# Editing a nanobody against a DUF6673 domain-containing protein

The target was a DUF6673 domain-containing protein from Eubacteriales.

Target sequence: MLKIREYEFDFDISAPGDLEKYLHSCEVMAEKEKLAPKMPTDVQDPQYMQDYYKWLSAYCKILTDWIDDVLGDGACNKLLGPKTSLSGLMNVYDDISEAATAQGNAIGQHIRKYMPNRATRRKVKVQK

Starting nanobody, numbered sequentially along the chain: EVQLVESGGGLVQAGGSLRLSCVASGITINNHGMAWYRQPPGNERDWVATIFGRRTQYADSVKGRFTVSRDNAKNTLYLQMNSLEPEDTATYYCWDLFNFIWGQGTLVTVSS

The predicted pose of the binder on its target:
């Protein structure tokens, strides 16, 4: 079980299906970011605010999709309600990433206690 | 009230390094959108780098030379500038991407 705020989700990084889902969701998110509108950088451009809101809308959708991909349909709405903000979504993203990392670290420490270091070096790499 | 105060500018020879700081008050910079801009003498403000969440982006002219980072405990945004060139001479500004607020700027002069 993965605890995010006051809710628990049926997610365990040591389960092969959940690990694959987590890693796949991170890859999908990275690809979506490459194709998304770029954040505007010329603050004096008359189109700056319009382009900013296009970027904001696209990025909020990318984070919402990732949260639902990892934790299941409706997870983002359960955690943040029907109205979301970029900062709220980023906080939930960080909370999920930290919780999944903590699960992985606990599993790695358990494996090292009962198995040779050589065997544990063949496990899945943990990203930041 | 949100306030941003830049520091760390000065005179440096080409090839040198400087680290700029931007201390924020009135906001918590953790998971906030922050950016560095610079204004060369007689020119418009140019984007340098952005950080929001765990993501960073850089202008092509500074990639590989500049690094944006933050220290959440000090509520401070940093810009590490390496391999400085005279073209990097500018007043550097911290920008709050979410509240649209500028700092007062810090002058960096790179001599040949």
């Amino acid at each position: 079980m993965l605890k995010i705020r006051e809710y628990e989700f049926d997610f365990d990084i040591s389960a092969p299906g959940d690990l694959e889902k987590y890693l796949h969701s991170c890859e999908v998110m990275a690809e979506k970011e490459k194709l998304a509108p770029k954040m505007p950088t010329d603050v004096q451009d008359p189109q700056y605010m319009q382009d900013y809101y296009k970027w904001l809308s696209a990025y909020c959708k990318i984070l919402t999709d990732w949260i639902d991909d990892v934790l299941g349909d409706g997870a983002c709405n359960k955690l943040l309600g029907p109205k979301t903000s970029l900062s709220g979504l980023m906080n939930v993203y960080d909370d999920i990433s930290e919780a999944a990392t903590a699960q992985g670290n606990a599993i790695g420490q358990h494996i090292r206690k009962y198995m040779p270091n050589r065997a544990t070096r063949r496990k899945v790499k943990v990203q930041k | 009230e949100v306030q941003l105060v830049e520091s760390g500018g000065g005179l440096v020879q080409a090839g040198g390094s400087l680290r700029l700081s931007c201390v924020a008050s009135g906001i918590t910079i953790n998971n906030h959108g922050m950016a560095w801009y610079r204004q060369p003498p007689g020119n418009e403000r140019d984007w340098v780098a952005t950080i929001f969440g765990r993501r960073t982006q850089y202008a092509d002219s500074v990639k590989g030379r500049f690094t944006v980072s933050r220290d959440n405990a000090k509520n401070t945004l940093y810009l590490q500038m390496n391999s400085l060139e005279p073209e990097d001479t500018a007043t550097y500004y911290c920008w709050d991407l979410f509240n649209f607020i500028w700092g007062q700027g810090t002058l960096v002069t790179v001599s040949s």

All structures and binding outcomes here were predicted by computer rather than measured.

Step 1. In terms of predicted binding, F52L, F98P and F100D together were a large setback from the starting sequence. The binder's F52 had rested on target W55, Y59 and M90, its F98 on L86, and its F100 on M49 and Y52. The variant could not be placed reliably, perhaps because removing three aromatic rings stripped away too much hydrophobic surface.

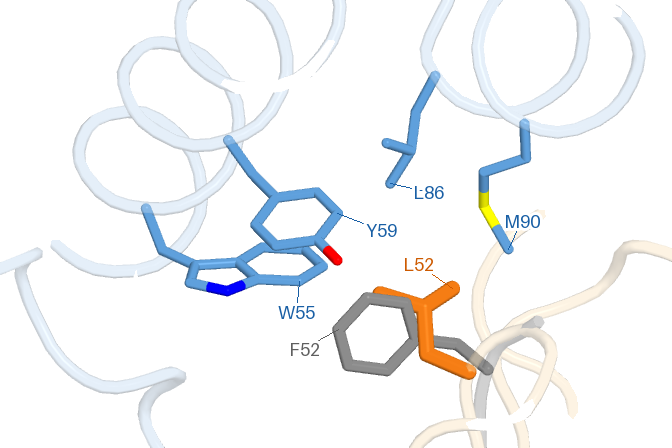
F52L overlaid on the earlier pose, with the old side chain gray, the new one orange, and target W55, Y59, L86 and M90 blue. In every panel, a dashed line is a polar contact in that particular model; the discussion ignores those that don't recur across predictions.

Step 2. The computed verdict on Q57E with F98L was reduced binding. Binder position 57 lost a faint contact with target M39. In CDR3, F98 had packed against target L86, whereas leucine only grazed Y52, suggesting that it filled the space less well.

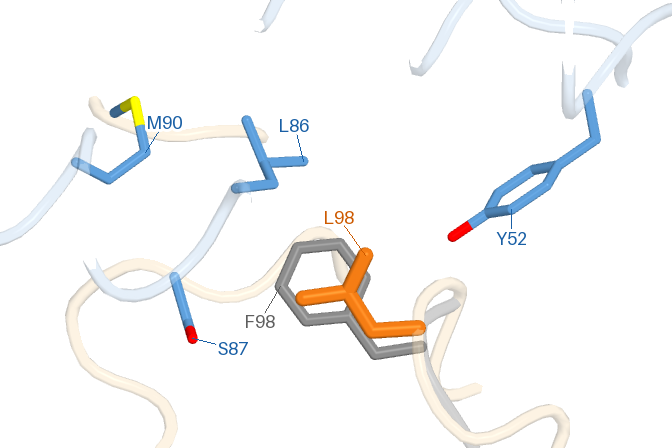
F98L beside target Y52, L86, S87 and M90.

Step 3. Following L97R, the target was predicted to be bound far more weakly. This CDR3 leucine had nestled against target M39, Y52 and W55, with a backbone hydrogen bond to Y52. Arginine gave no dependable pose, probably because such hydrophobic surroundings accommodate a charge poorly.

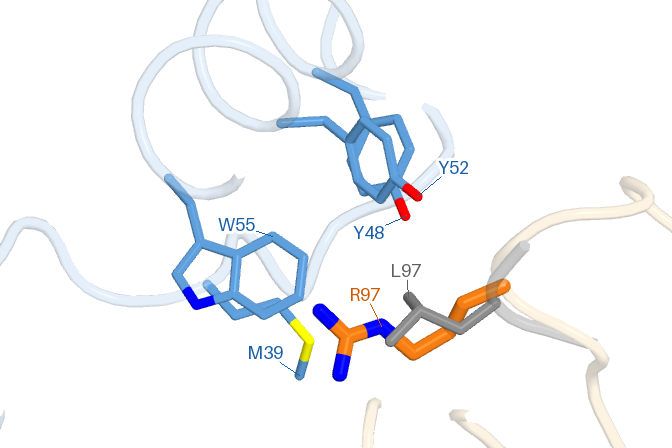
L97R overlaid on the earlier pose, with target M39, Y48, Y52 and W55.

Step 4. The modelled outcome of G53Y in CDR2 was a loss of binding. Tyrosine lay against target M90 and Y93, where glycine had only brushed M90. However, binder R55 stopped packing against target Y59, and binder L97 against target Y52, so the added bulk may have disturbed the wider fit.

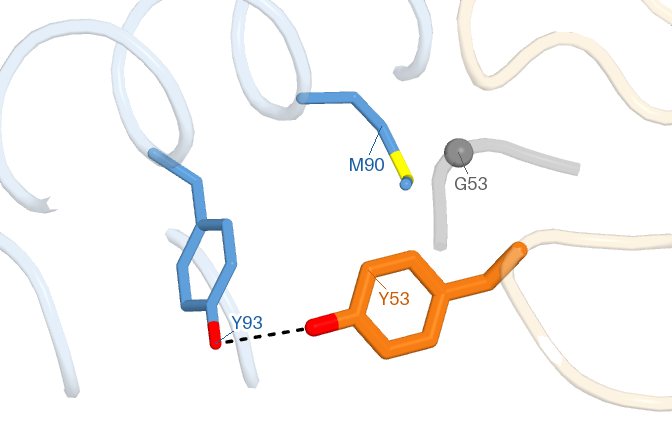
G53Y beside target M90 and Y93.

Step 5. For predicted binding, M34L was an improvement, and the variant became the parent sequence for further replacements. Neither side chain at this CDR1 position made steady contact with the target. Elsewhere, binder R54 gained packing with target Y93, while binder F52 and R55 lost theirs with M90 and Y59, respectively. These contacts did not clearly explain the gain.

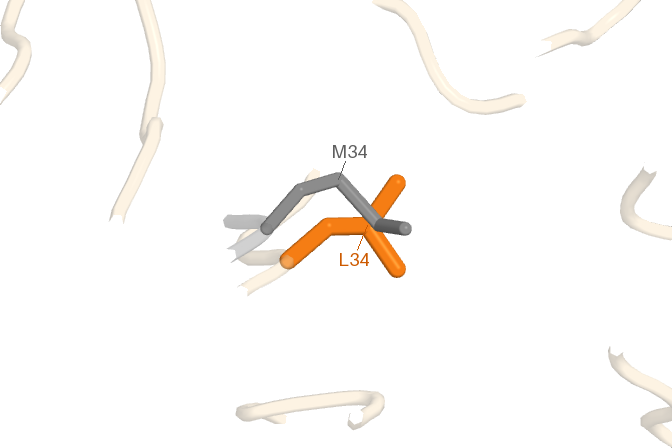
M34L, with no target residue near enough to draw.

Step 6. The verdict on L97F with F98W was sharply reduced predicted binding. Phenylalanine kept the leucine's contacts with target M39, Y52 and W55, while tryptophan met target W55, L86 and S87 in place of L86 and M90. Binder N31 lost a backbone hydrogen bond to target S87. Crowding was possible, but the contacts did not account for so large a drop.

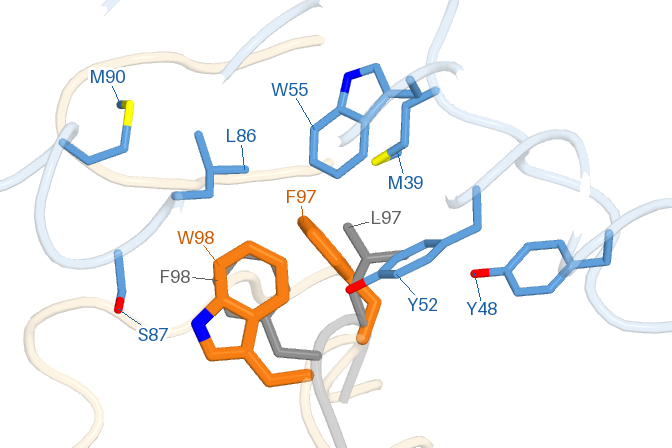
L97F and F98W among target M39, Y52, W55, L86, S87 and M90.

Step 7. With R55I and L97V, the target was predicted to be bound better than by the parent sequence, and both were kept. Binder position 55 exchanged a salt bridge to target E33 for packing against Y59, and binder R54 switched its salt bridge from target D94 to E33. The smaller, still hydrophobic valine retained packing with target M39 and W55 and the backbone bond to Y52. Neither replacement was tested alone.

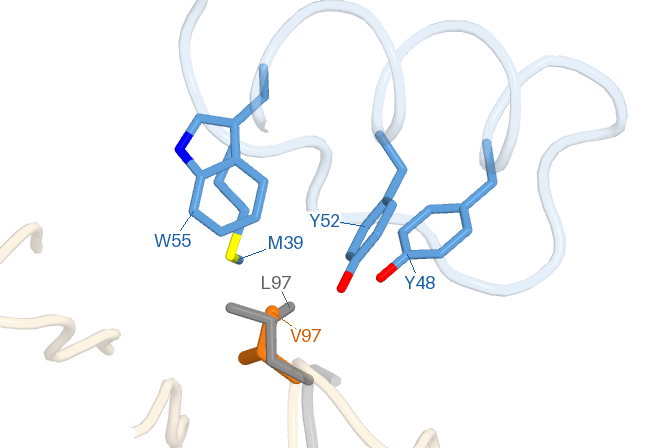
L97V beside target M39, Y48, Y52 and W55.

Step 8. The computed outcome of N30R, N31G and G33A in CDR1 was a gain in binding, giving a new parent sequence. Where asparagine had skimmed target N91, R30 formed salt bridges with D94, D95 and E98, an acidic patch on a target helix. Glycine gave up contacts with target M90, N91 and D94 but kept the backbone bond to S87, and alanine reached target W55. Charge pairing plausibly helped, though the three effects could not be separated.

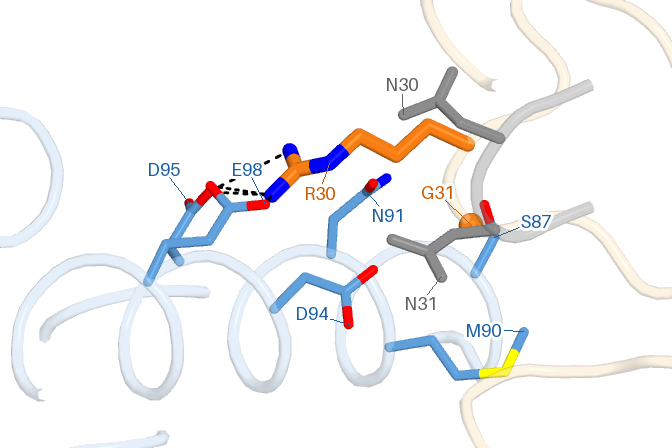
N31G and N30R with target S87, M90, N91, D94, D95 and E98.

Step 9. In terms of modelled binding, F98V was a move backward from the parent sequence. The ring had spanned target W55, L86, S87 and M90, while valine made only glancing contact with Y52 and L86. This single replacement suggested that the site needed reach as well as hydrophobicity.

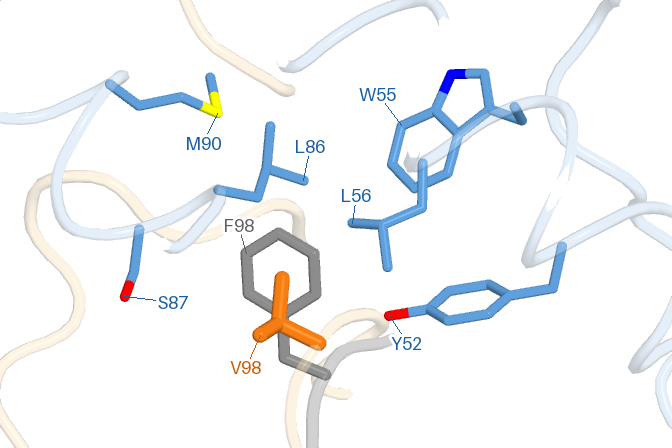
F98V among target Y52, W55, L56, L86, S87 and M90.

Step 10. The predicted verdict on G31T with G53S was greatly reduced binding. Threonine added a hydrogen bond to target S87 and packed against S87 and N91, while serine drew closer to target M90. The added contacts did not explain the loss, although either glycine may have allowed a backbone shape that other residues resist.

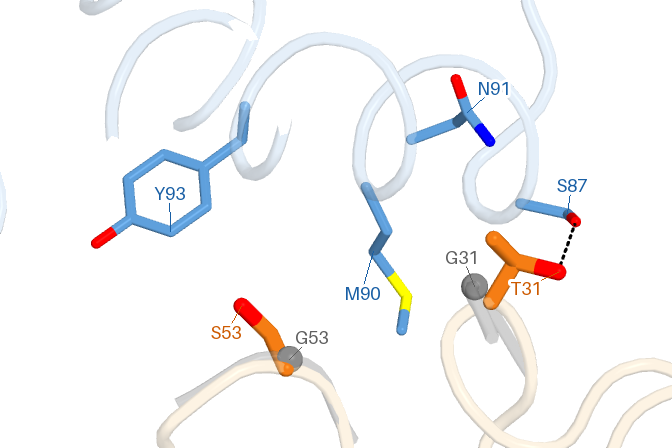
G31T and G53S with target S87, M90, N91 and Y93.

Step 11. After R30N and G31H, the target was expected to be bound less well than by the parent sequence. The arginine's salt bridges gave way to a hydrogen bond with target D94, and histidine added hydrogen bonds to target N91 and D94. These may have been a poor substitute for charge pairing.

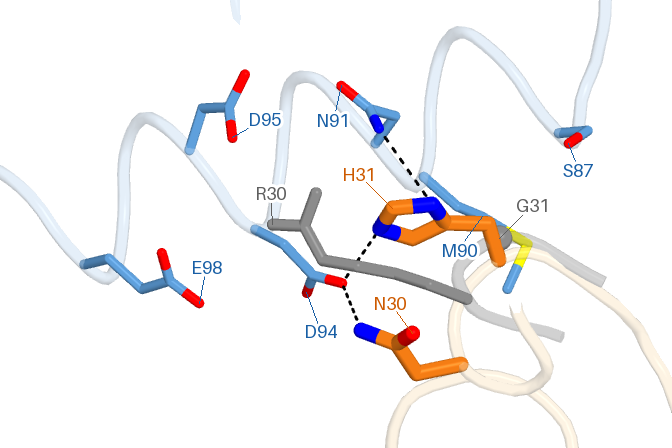
G31H and R30N with target S87, N91, D94, D95 and E98.

Step 12. The outcome of G31R alone was a predicted loss of binding. Arginine preserved the backbone bond to target S87 and added packing against N91. With no contact lost, the likelier cause was that this CDR1 position suited glycine's small size or flexibility.

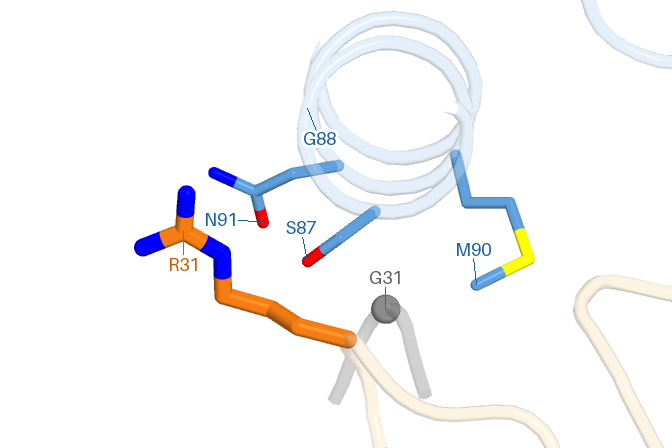
G31R beside target S87, G88, M90 and N91.

Step 13. In computed binding, R54T fell behind the parent sequence. Threonine still touched target Y93, but lacked the arginine's packing against target M29 and its salt bridge to E33. Both length and charge may have mattered at this CDR2 position.

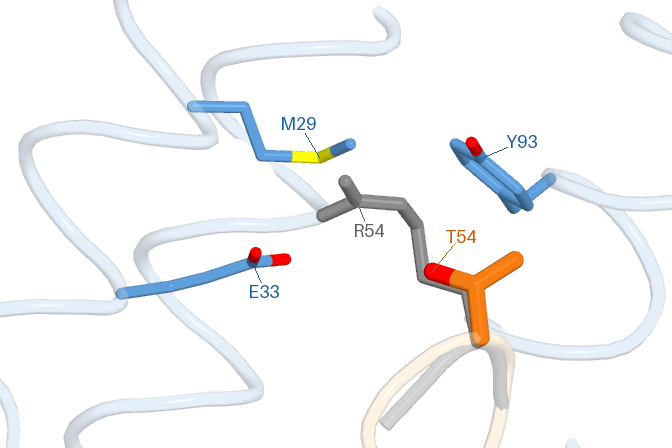
R54T beside target M29, E33 and Y93.

Step 14. The modelled verdict on A33R with F98M was much weaker binding. Both original side chains had rested against target W55, with the phenylalanine also covering L86, S87 and M90. No trustworthy pose emerged. A long, charged residue in alanine's place could have been responsible, as could the missing ring.

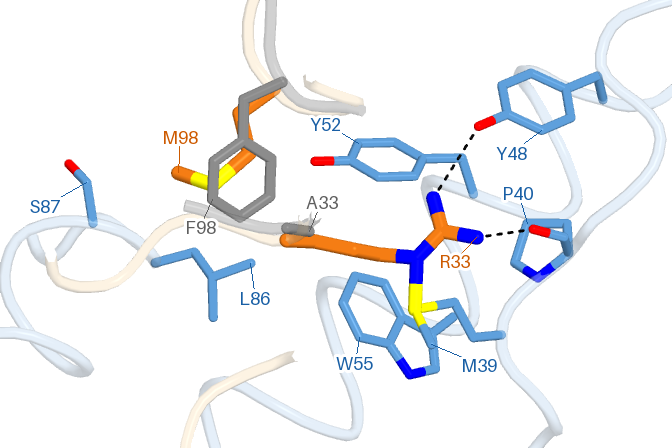
F98M and A33R with target M39, Y52, W55, L86 and S87.

Step 15. Following R54E, the target was predicted to be held less tightly than by the parent sequence. Like threonine, glutamate kept target Y93 but lost M29 and E33. Repulsion from E33 was possible, but the neutral replacement had also fared worse, pointing to the missing arginine contacts as the shared cause.

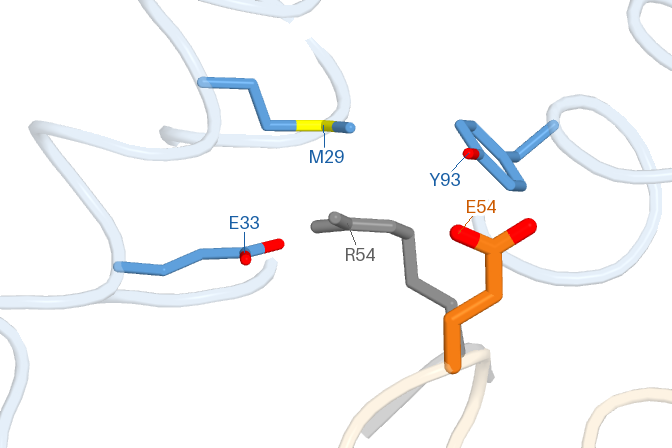
R54E beside target M29, E33 and Y93.

Step 16. The expected outcome of R30V with G31S was a loss of binding. Valine leaned on target D94 but could form no salt bridges with the acidic patch. Serine gained packing with target M90 and N91, while binder F52 lost its hold on M90. Either replacement could have contributed.

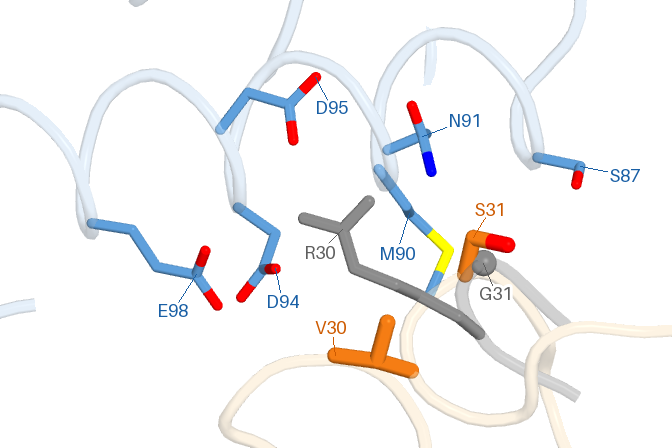
G31S and R30V with target M90, N91, D94, D95 and E98.

Step 17. For predicted binding, R30P, A33T and F98D together were a setback from the parent sequence. Proline traded the salt bridges for a backbone hydrogen bond to target N91, and threonine stayed against target W55. Aspartate merely brushed target S87, abandoning the largely hydrophobic patch under the ring, where a charge was probably unwelcome.

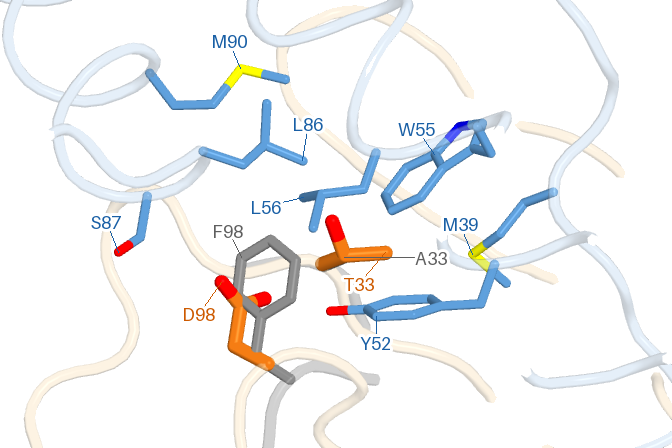
F98D and A33T among target M39, W55, L86, S87 and M90.

Step 18. The computed verdict on A33L was severely reduced binding. The alanine's methyl group had sat against target W55, and with leucine the binder could not be positioned with any certainty. Since both residues are hydrophobic, excess size was the likely problem.

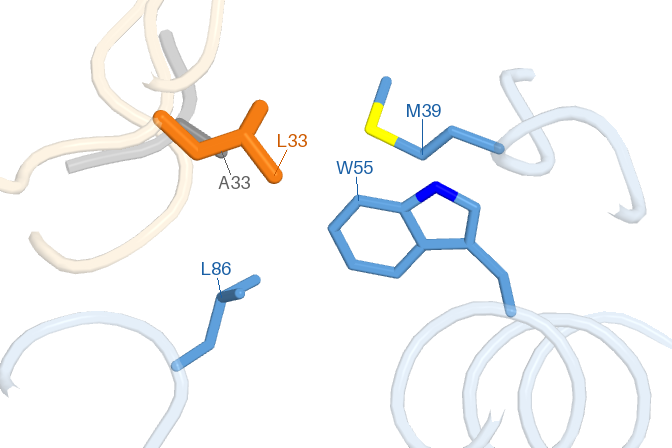
A33L beside target M39, W55 and L86.

Step 19. With G31L and G53R, the target was predicted to be bound worse than by the parent sequence. Arginine, replacing a glycine that grazed target M90, gained a salt bridge to E33 and hydrogen bonds to Y59 and Y93. Leucine met target M90 and D94 but lost the backbone bond to S87. Binder R30 also let go of target D95, and binder A33 of target W55, suggesting that the new contacts came at the expense of established ones.

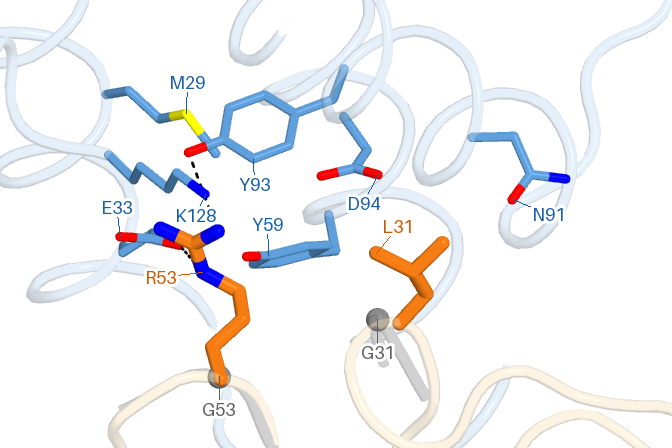
G53R and G31L, with the old binder overlaid on the new pose, near target E33, Y59, N91, Y93 and D94.

The best design came from step 8 and carried N30R, N31G, G33A, M34L, R55I and L97V. It was predicted to bind far better than the start, with a confidently modelled interface.

Final sequence: EVQLVESGGGLVQAGGSLRLSCVASGITIRGHALAWYRQPPGNERDWVATIFGRITQYADSVKGRFTVSRDNAKNTLYLQMNSLEPEDTATYYCWDVFNFIWGQGTLVTVSS

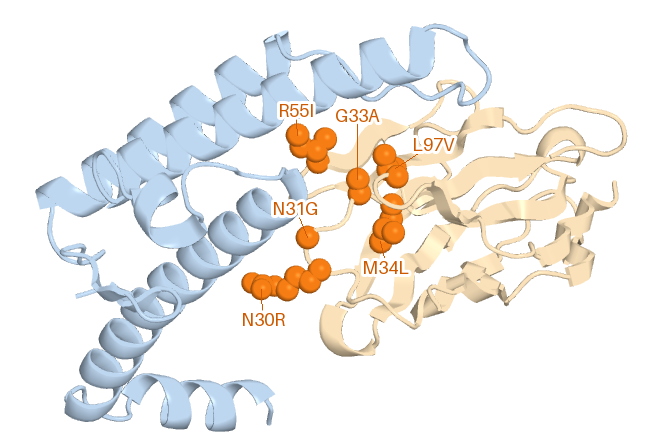
The final complex, with the target pale blue, the binder pale orange and side chains that differ from the start as orange spheres.

The predictions favored a closely fitted hydrophobic center around target W55. The binder supplied aromatic rings at F52 and F98, a modest aliphatic side chain at V97 and a small one at A33. Nearby, binder F100 covered target M49 and Y52, while binder Y37, W47, T50 and W95 held the target loop bearing M39, T41 and V43. Long, positive side chains suited the acidic sites, with binder R30 facing target D94, D95 and E98, and binder R54 facing target E33. Leucine was preferred to methionine at binder position 34, apparently through an indirect effect.

The predictions argued against placing a charge at binder position 97, shrinking F98, putting a bulky residue at 33, or giving up the arginines at 30 and 54. They also favored keeping the glycines at 31 and 53: every variant that replaced either one was predicted to bind worse, even when it made new contacts.